Researcher: The target is nicotine blue oxidoreductase: MGFPKQLLELGKRPLIRIVTENVLASAVDEVTVVTGFREDEVSAAIKDLPVKIIVNPHFRQGQGSSLSLGVKAINVNTTAFLVFMCDQPLISPSIINTVIREFKERRSMALRPLYQGMPGHPVIFSYSLTSELESLQGDEGAREVLKKLGNKVDYLTVQDEAVILDVDTPESYEKLKLMVFSSKKQIGSGIL

The starting nanobody, numbered sequentially along its chain, is: QVQLQESGGGLVQAGGSLRLSCAASGSISSLDGIGWYRQAPGKQRELVAHSSRRGYLNYADSVKGRFTISRDNAKNTVYLQMNSLKPEDTAVYYCNAFEADDDGDITAYWGQGTQVTVSS

The two are predicted to dock like this:
Amino acid sequence: MGFPKQLLELGKRPLIRIVTENVLASAVDEVTVVTGFREDEVSAAIKDLPVKIIVNPHFRQGQGSSLSLGVKAINVNTTAFLVFMCDQPLISPSIINTVIREFKERRSMALRPLYQGMPGHPVIFSYSLTSELESLQGDEGAREVLKKLGNKVDYLTVQDEAVILDVDTPESYEKLKLMVFSSKKQIGSGIL
Amino acid sequence: QVQLQESGGGLVQAGGSLRLSCAASGSISSLDGIGWYRQAPGKQRELVAHSSRRGYLNYADSVKGRFTISRDNAKNTVYLQMNSLKPEDTAVYYCNAFEADDDGDITAYWGQGTQVTVSS
Repeated sequence: MGFPKQLLELGKRPLIRIVTENVLASAVDEVTVVTGFREDEVSAAIKDLPVKIIVNPHFRQGQGSSLSLGVKAINVNTTAFLVFMCDQPLISPSIINTVIREFKERRSMALRPLYQGMPGHPVIFSYSLTSELESLQGDEGAREVLKKLGNKVDYLTVQDEAVILDVDTPESYEKLKLMVFSSKKQIGSGIL
Repeated sequence: QVQLQESGGGLVQAGGSLRLSCAASGSISSLDGIGWYRQAPGKQRELVAHSSRRGYLNYADSVKGRFTISRDNAKNTVYLQMNSLKPEDTAVYYCNAFEADDDGDITAYWGQGTQVTVSS
């Protein structure tokens, strides 16, 4: 799509806003948003929320540079951090809290949710992995760190398709709009 | 490639019990997860119970306290003990396993399914 995904709207809220609000409603202690493309517009959509915003001037170099910047901003007192994609607005606080709980109970190095064999988000990492994520370059992503961990990655099978449902094509965006329309009738008076 | 074969399905009265078995063609201790899904007619396949490589168990809320997953690594077999069965448990039950390869890609394996029918 030629339009930044973070600014597409579901139910009159930009995707970045929906994701950020869901994360803030979970058991996470701090939220950092890394923005690059159209950073002023993205920041304006969430500026009233209690989040840290970091602008990546090198966003064209790929996801690795944005992940590295976000990880460098993590408080040293952190035990674990989660990576969220802005194009998955249906990930609920409930599933985020489940991921956090399972990570702690299993004492994982990293934990990734699966829906019917498909890997999803959010991925949670031990703070001990910050040096690996800080060193990411170009198109490298969290996947390269997970690859190096091999059998040390825990997988959590979940029933919630939201962990894999994203907006990455016009067809997927239209499908999500239809889902929101149906849910809006069920909870429509409660949505902002 | 891992092959999975289910057995133990059948017809049972409500309140009854069944034990499903899934035999794997290879070591189940090397898999990143193994367990059970089910699919009723006209519905999406849903998780029933799954066991991780390190033995952490995950159950659907609808079966917690009634179903128990277990494994026998020596026999490369995973079991689903189903107690207090209800008509809504009627479905085809599928054994499922997955593994991450050295590149981090997930490969899933499925059995052919075994029918469980719970009559009232």

Modeller: All structures and effects on binding here are a prediction model's estimates, presumably reasonable but not measured.

Researcher: What does Asp102→Phe/Asp103→Leu do in the binder's CDR3?

Modeller: Predicted binding is weaker. Asp103 forms a salt bridge with target Lys147, which Asp102 only grazes. The candidate has no reliable pose, but removing both negative charges beside that lysine is a plausible cost.

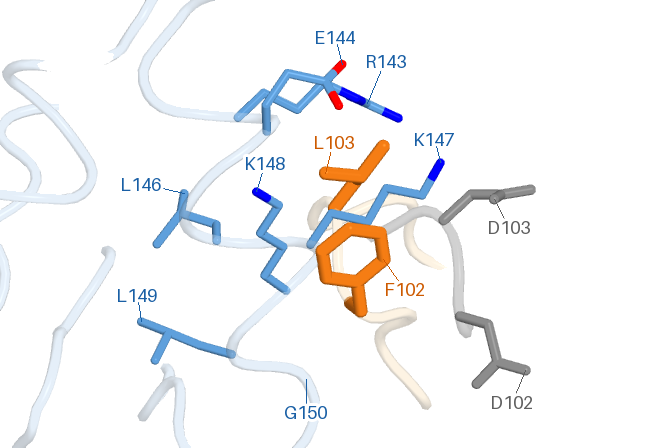
Asp102→Phe/Asp103→Leu overlaid on the parent's pose near target Arg143 and Lys147, with old side chains gray, new ones orange and target residues blue. These views use one predicted model apiece and draw its polar contacts as dashes; the discussion ignores those that don't recur across predictions.

Researcher: And Asn58→Tyr/Ile106→Val, in CDR2 and CDR3?

Modeller: It gives weaker predicted binding. In the parent, Asn58 hydrogen-bonds to the backbone of target Thr157, and Ile106 rests against target Pro119 and Tyr155. A bulky tyrosine may forfeit that bond, though the new contacts are uncertain.

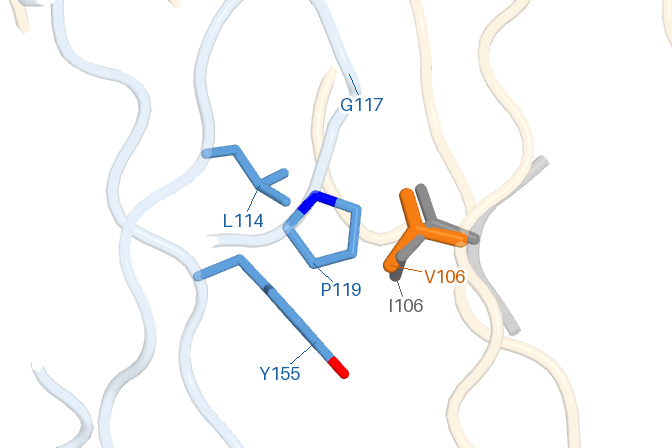
Ile106→Val beside target Leu114, Pro119 and Tyr155.

Researcher: How about two tryptophans, Tyr56→Trp/Asp103→Trp?

Modeller: Binding is predicted to be weaker. Tyr56, in CDR2, lies against target Arg106. Neither new ring can be placed with confidence, but tryptophan cannot replace Asp103's charge pairing with target Lys147.

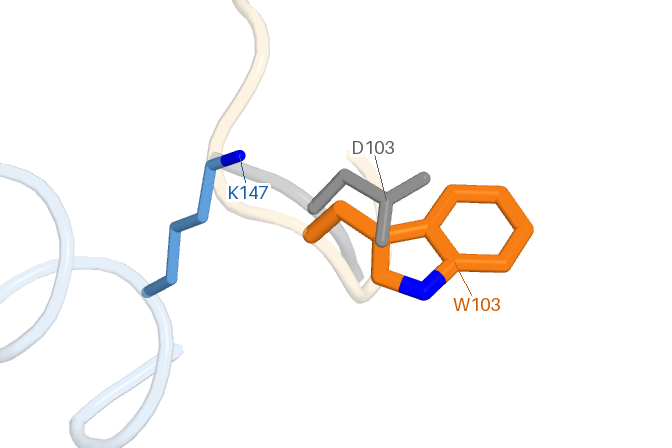
Asp103→Trp beside target Lys147.

Researcher: What about Tyr56→Phe/Gly104→Ala?

Modeller: Predicted binding is stronger, and this becomes the parent. Phe56 still lies against target Arg106, so that contact needs no hydroxyl. In CDR3, Gly104 had no consistent partner, whereas Ala104 nestles against target Leu146 and Lys147. Framework Leu47 also trades packing against target Gln159 for a backbone hydrogen bond. The added methyl may fill a small gap, though neither edit is tested alone.

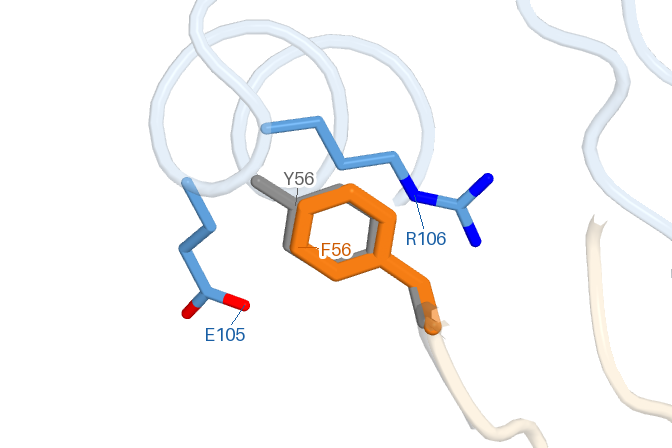
Tyr56→Phe beside target Glu105 and Arg106.

Researcher: How does Arg54→Ala/Ile106→Leu compare with that parent?

Modeller: It is much weaker in predicted binding, with no dependable pose. Arg54, in CDR2, forms a salt bridge with target Asp154 and a hydrogen bond to the backbone of target Arg106. Alanine's side chain can do neither, while leucine changes the shape offered to target Pro119 and Tyr155.

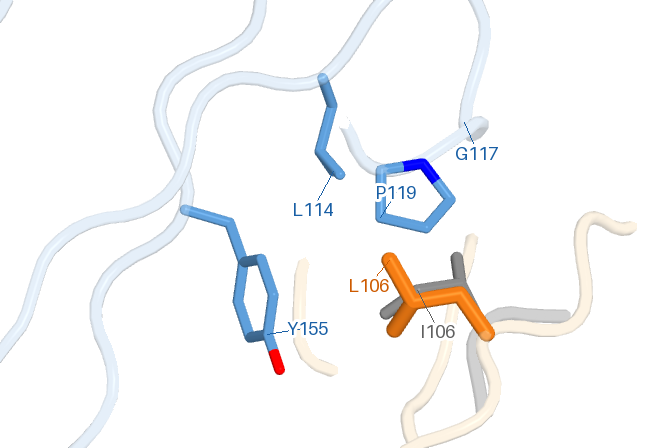
Ile106→Leu near target Leu114, Pro119 and Tyr155.

Researcher: And Asp32→Met/Ser52→Thr, in CDR1 and CDR2?

Modeller: Much weaker binding is predicted. Asp32 leans on target Tyr155, and Ser52 just brushes target Arg106. The candidate's placement is unresolved, and these modest contacts don't explain so large a loss.

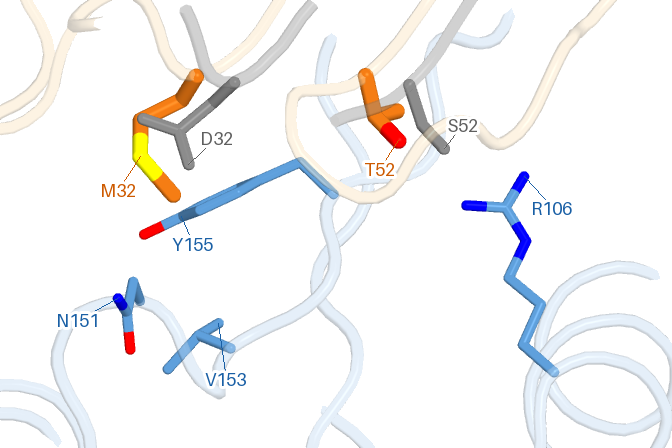
Asp32→Met/Ser52→Thr near target Arg106, Asn151 and Tyr155.

Researcher: What happens with Ser52→Leu/Phe98→Tyr?

Modeller: Predicted binding becomes far weaker. Phe98, in CDR3, sits against target Leu114 and Tyr155. A hydroxyl may suit that hydrophobic patch poorly, or Leu52 may crowd target Arg106, but without a trustworthy pose both are conjecture.

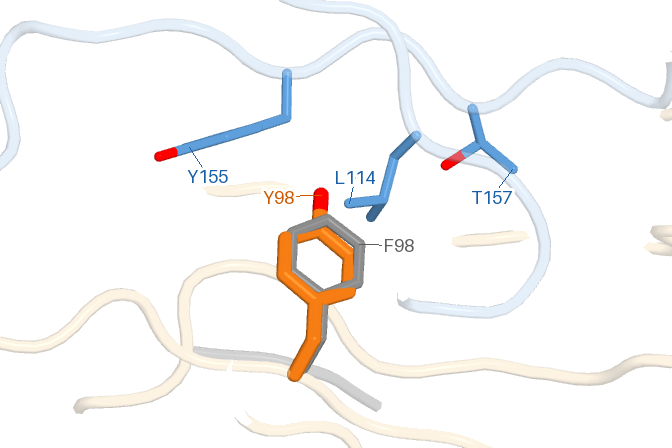
Phe98→Tyr beside target Leu114, Tyr155 and Thr157.

Researcher: And two glutamines, Phe56→Gln/Asp103→Gln?

Modeller: Modelled binding is weaker. Gln56 still touches target Arg106, and Gln103 keeps the parent's backbone hydrogen bond to target Arg143. The salt bridge to target Lys147, however, becomes an ordinary hydrogen bond. With the partners unchanged, the loss probably reflects the missing charge, the missing aromatic face against arginine, or both.

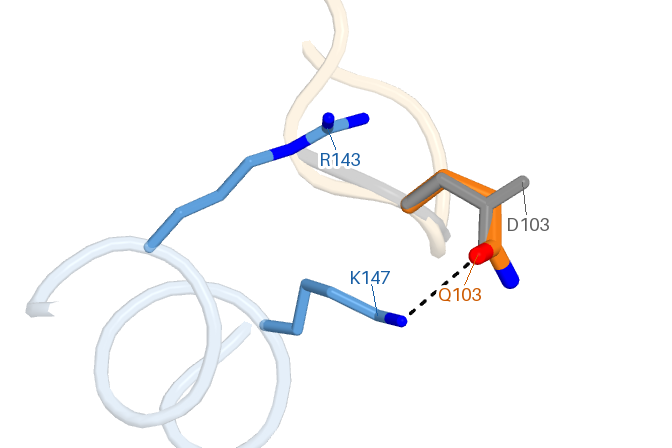
Asp103→Gln beside target Arg143 and Lys147.

Researcher: What does Arg54→Leu/Asn58→Leu do in CDR2?

Modeller: It makes predicted binding much weaker, and no clear pose emerges. Leucine side chains cannot reproduce Arg54's polar links to target Asp154 and Arg106, or Asn58's to target Thr157. This loop seems to depend on specific polar pairing.

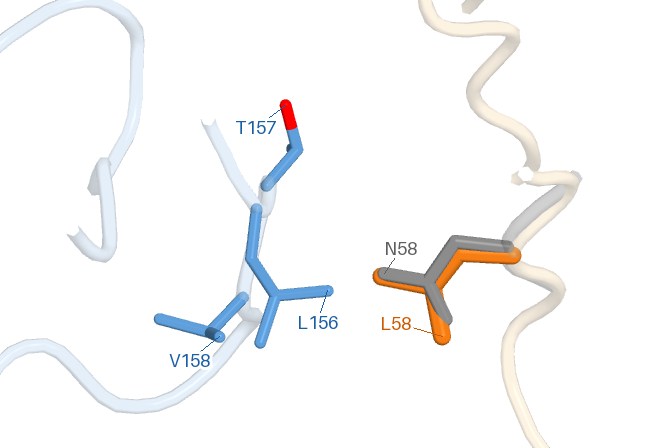
Asn58→Leu overlaid on the parent's pose near target Leu156, Thr157 and Val158.

Researcher: How about Asp102→Glu/Ile106→Val?

Modeller: Stronger binding is predicted, so both edits carry forward. Glu102, like the aspartate, only grazes target Lys147. Val106 keeps target Pro119 and Tyr155 and also meets Leu114, while binder Ala104 gains a backbone hydrogen bond to target Arg112. Perhaps the smaller valine lets the loop settle closer. Its presence here also suggests that Asn58→Tyr was the liability in their earlier pairing.

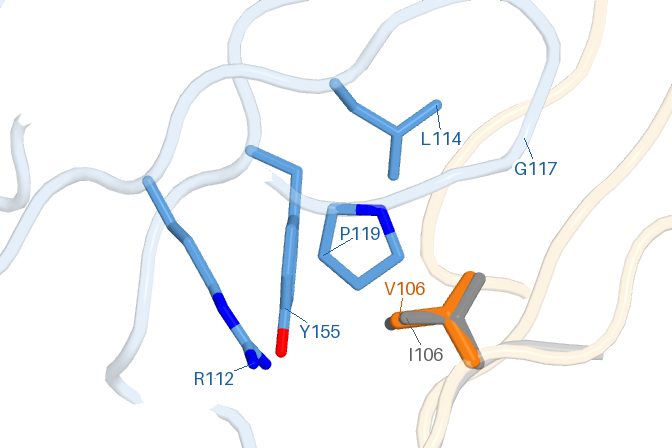
Ile106→Val near target Arg112, Leu114, Pro119 and Tyr155.

Researcher: What comes of His50→Lys/Val106→Leu?

Modeller: Far weaker predicted binding. His50, in CDR2, rests on target Thr157, and Val106 on target Leu114, Pro119 and Tyr155. Lysine may bring an unpaired charge into the interface, and leucine may fit poorly, but the pose is too uncertain to tell.

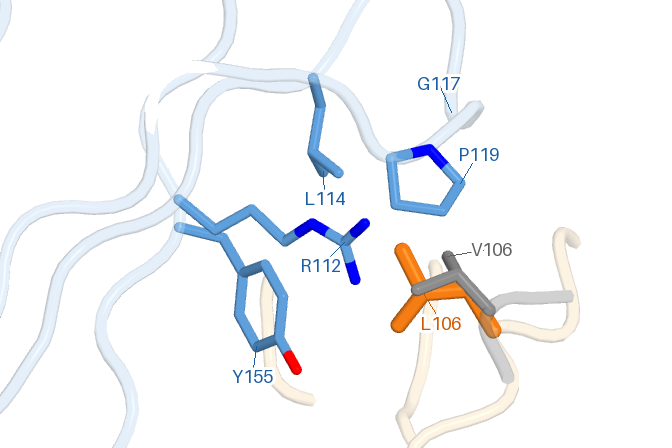
Val106→Leu near target Leu114, Pro119 and Tyr155.

Researcher: And His50→Thr/Phe98→Val?

Modeller: Predicted binding is stronger, making this the parent. Thr50 keeps the contact with target Thr157. Val98 retains target Leu114 but gives up the phenylalanine's contact with target Tyr155. The contacts alone don't explain the gain; compact side chains may simply let the surfaces meet more comfortably.

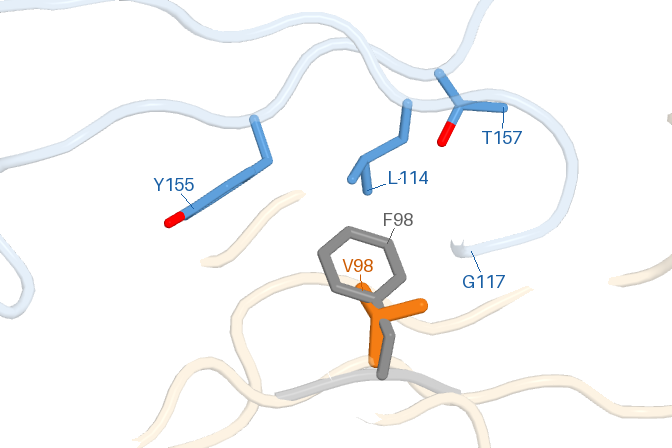
Phe98→Val near target Leu114, Tyr155 and Thr157.

Researcher: How does Arg54→Lys/Val98→Tyr fare?

Modeller: Binding is expected to be much weaker. Lys54 keeps the salt bridge to target Asp154 but loses the hydrogen bond to target Arg106's backbone. Tyr98 reaches target Tyr155 as well as Leu114, yet binder Asp32 loses that same tyrosine. Binder Arg53 also leaves target Asn151, and Ala104 loses its bond to target Arg112. The regained ring contact apparently cannot offset all this.

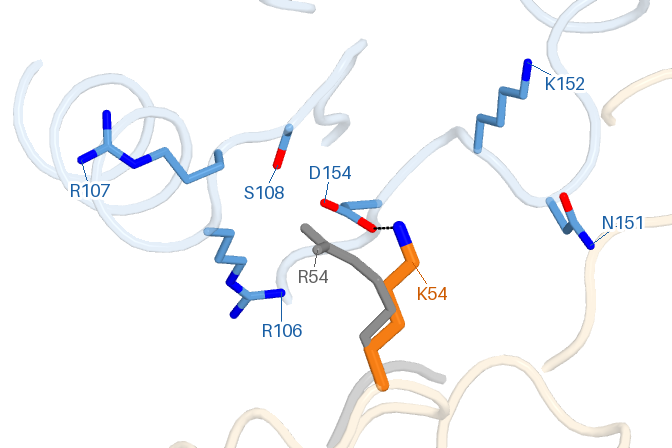
Arg54→Lys near target Arg106, Asn151 and Asp154.

Researcher: And Arg54→Lys/Ala100→Gly?

Modeller: Again, predicted binding is far weaker. Lys54 pairs with target Asp154 but misses the Arg106 backbone. In CDR3, Gly100 hardly reaches target Tyr155, where alanine's methyl rested. Binder Arg53 loses target Asn151, and Asp103 its salt bridge to target Lys147. Both lysine candidates carry a second edit, but together they suggest that arginine's forked tip holds two partners where lysine manages one.

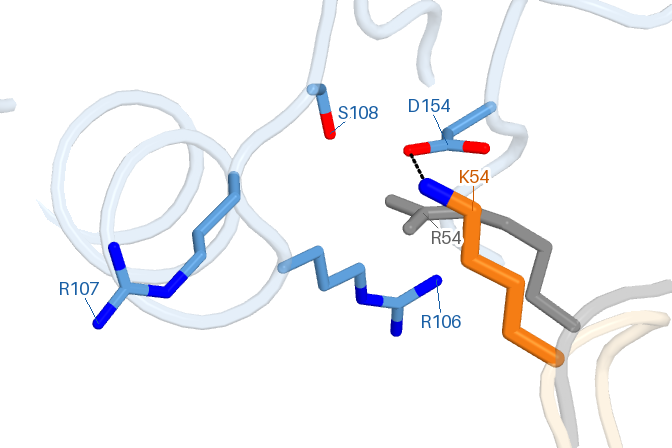
Arg54→Lys near target Arg106, Ser108 and Asp154.

Researcher: What about Asp32→Asn/Val106→Leu?

Modeller: This candidate has much weaker predicted binding. Asn32 still meets target Tyr155, and Leu106 target Pro119 and Tyr155. The losses lie nearby: binder Ala100 leaves that tyrosine, and Ala104's bond to target Arg112 disappears. Leucine, which branches farther from the backbone than valine or isoleucine, may displace CDR3, although losing Asp32's charge could also matter.

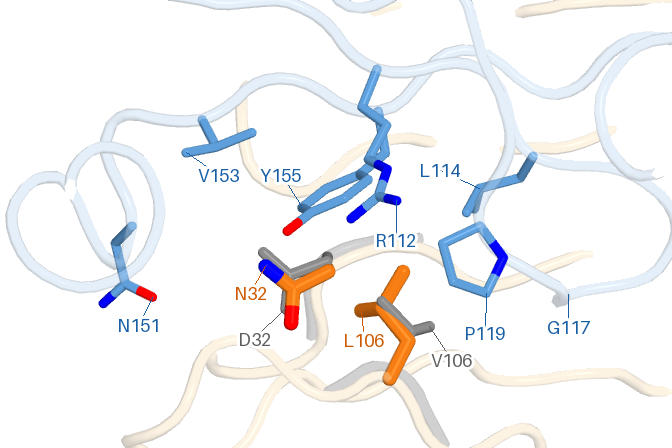
Asp32→Asn/Val106→Leu near target Arg112, Pro119 and Tyr155.

Researcher: What does Phe56→Leu/Asp103→Glu do?

Modeller: Computed binding is much weaker. Leu56 stays against target Arg106, and Glu103 keeps both the backbone bond to target Arg143 and the salt bridge to Lys147. Binder Ala104, however, loses its bond to target Arg112. The longer acid may shift the loop, or leucine may be a poor substitute for a flat ring.

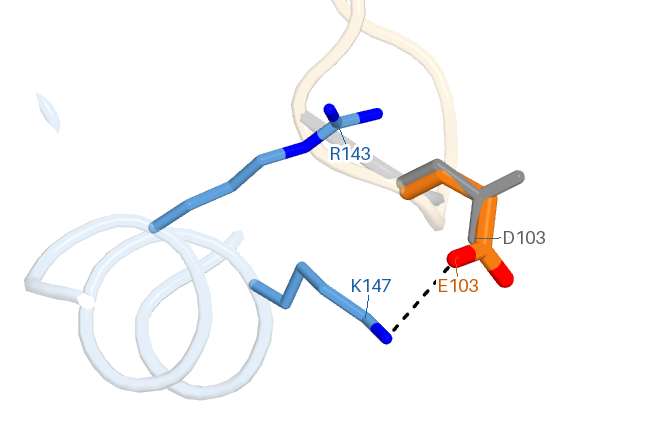
Asp103→Glu beside target Arg143 and Lys147.

Researcher: And Ser52→Ile/Asn58→His?

Modeller: Predicted binding is far weaker, with the pose in doubt. Ser52 skims target Arg106 and Tyr155, possibly leaving little room for isoleucine. Histidine can form hydrogen bonds, but may lack Asn58's geometry for the backbone of target Thr157.

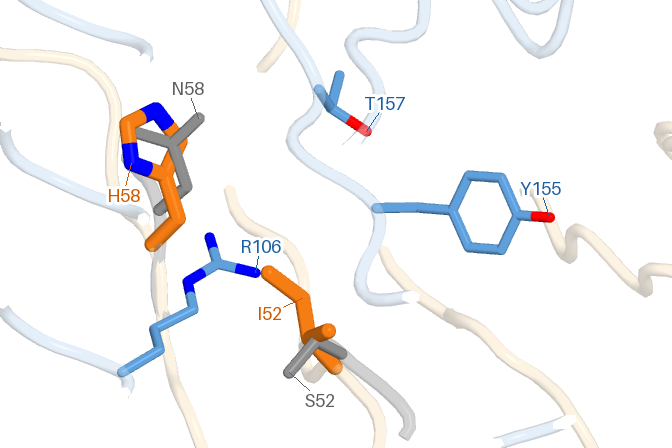
Ser52→Ile/Asn58→His near target Arg106, Tyr155 and Thr157.

Researcher: How about Arg53→Gln/Phe56→Ile, both in CDR2?

Modeller: The prediction is much weaker binding. In the parent, Arg53 lies against target Asn151 and Phe56 against target Arg106. Shortening one and removing the other's ring could loosen both contacts, though no firm pose confirms it.

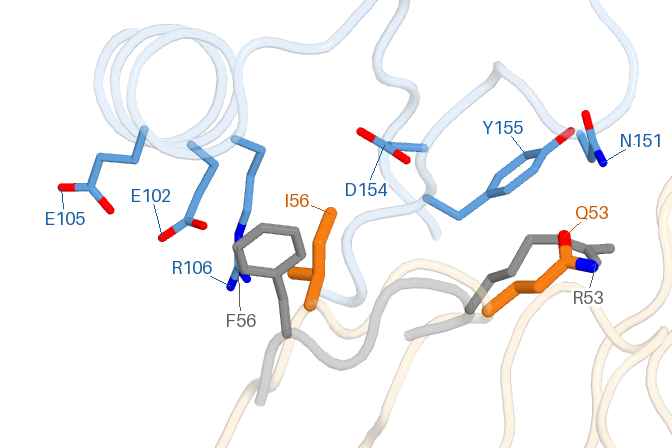
Arg53→Gln/Phe56→Ile near target Arg106, Asn151 and Asp154.

Researcher: Which design comes out best?

Modeller: The one carrying His50→Thr/Tyr56→Phe/Phe98→Val/Asp102→Glu/Gly104→Ala/Ile106→Val. Its predicted binding is much stronger than the starting nanobody's, with moderate confidence in the interface.

Its sequence is: QVQLQESGGGLVQAGGSLRLSCAASGSISSLDGIGWYRQAPGKQRELVATSSRRGFLNYADSVKGRFTISRDNAKNTVYLQMNSLKPEDTAVYYCNAVEADEDADVTAYWGQGTQVTVSS

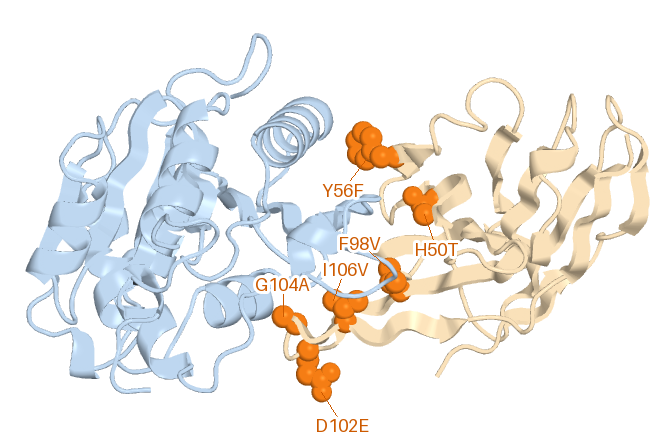
The whole final complex, with the target pale blue, the binder pale orange and side chains that differ from the start as orange spheres.

Researcher: What does this target want from a binder?

Modeller: Every edit comes paired, so preferences at single positions are inferences. In CDR2, the predictions favor Arg54 bridging target Asp154 and the Arg106 backbone, Asn58 bonding to target Thr157's backbone, Phe56 against target Arg106, and Arg53 against target Asn151. In CDR3, they favor Asp103 and the unedited Asp105 pairing with target Lys147 and Arg143 respectively, and Ala104 tucked against target Leu146 and Lys147 with a backbone bond to Arg112.

Compact side chains are favored for packing: Thr50 on target Thr157, Val98 on target Leu114, and Ala100 and Val106 around target Tyr155, alongside binder Asp32. Framework Tyr37, Arg45 and Leu47, never edited, add contacts with target Gln116, Thr157 and Gln159.

The predictions argue against enlarging Ser52, leucine at 106, tyrosine at 98, a non-aromatic residue at 56, and hydrophobic replacements for the polar anchors. Even Arg54→Lys and Asp103→Glu occur only in candidates with much weaker predicted binding, so side-chain shape appears to matter as well as charge.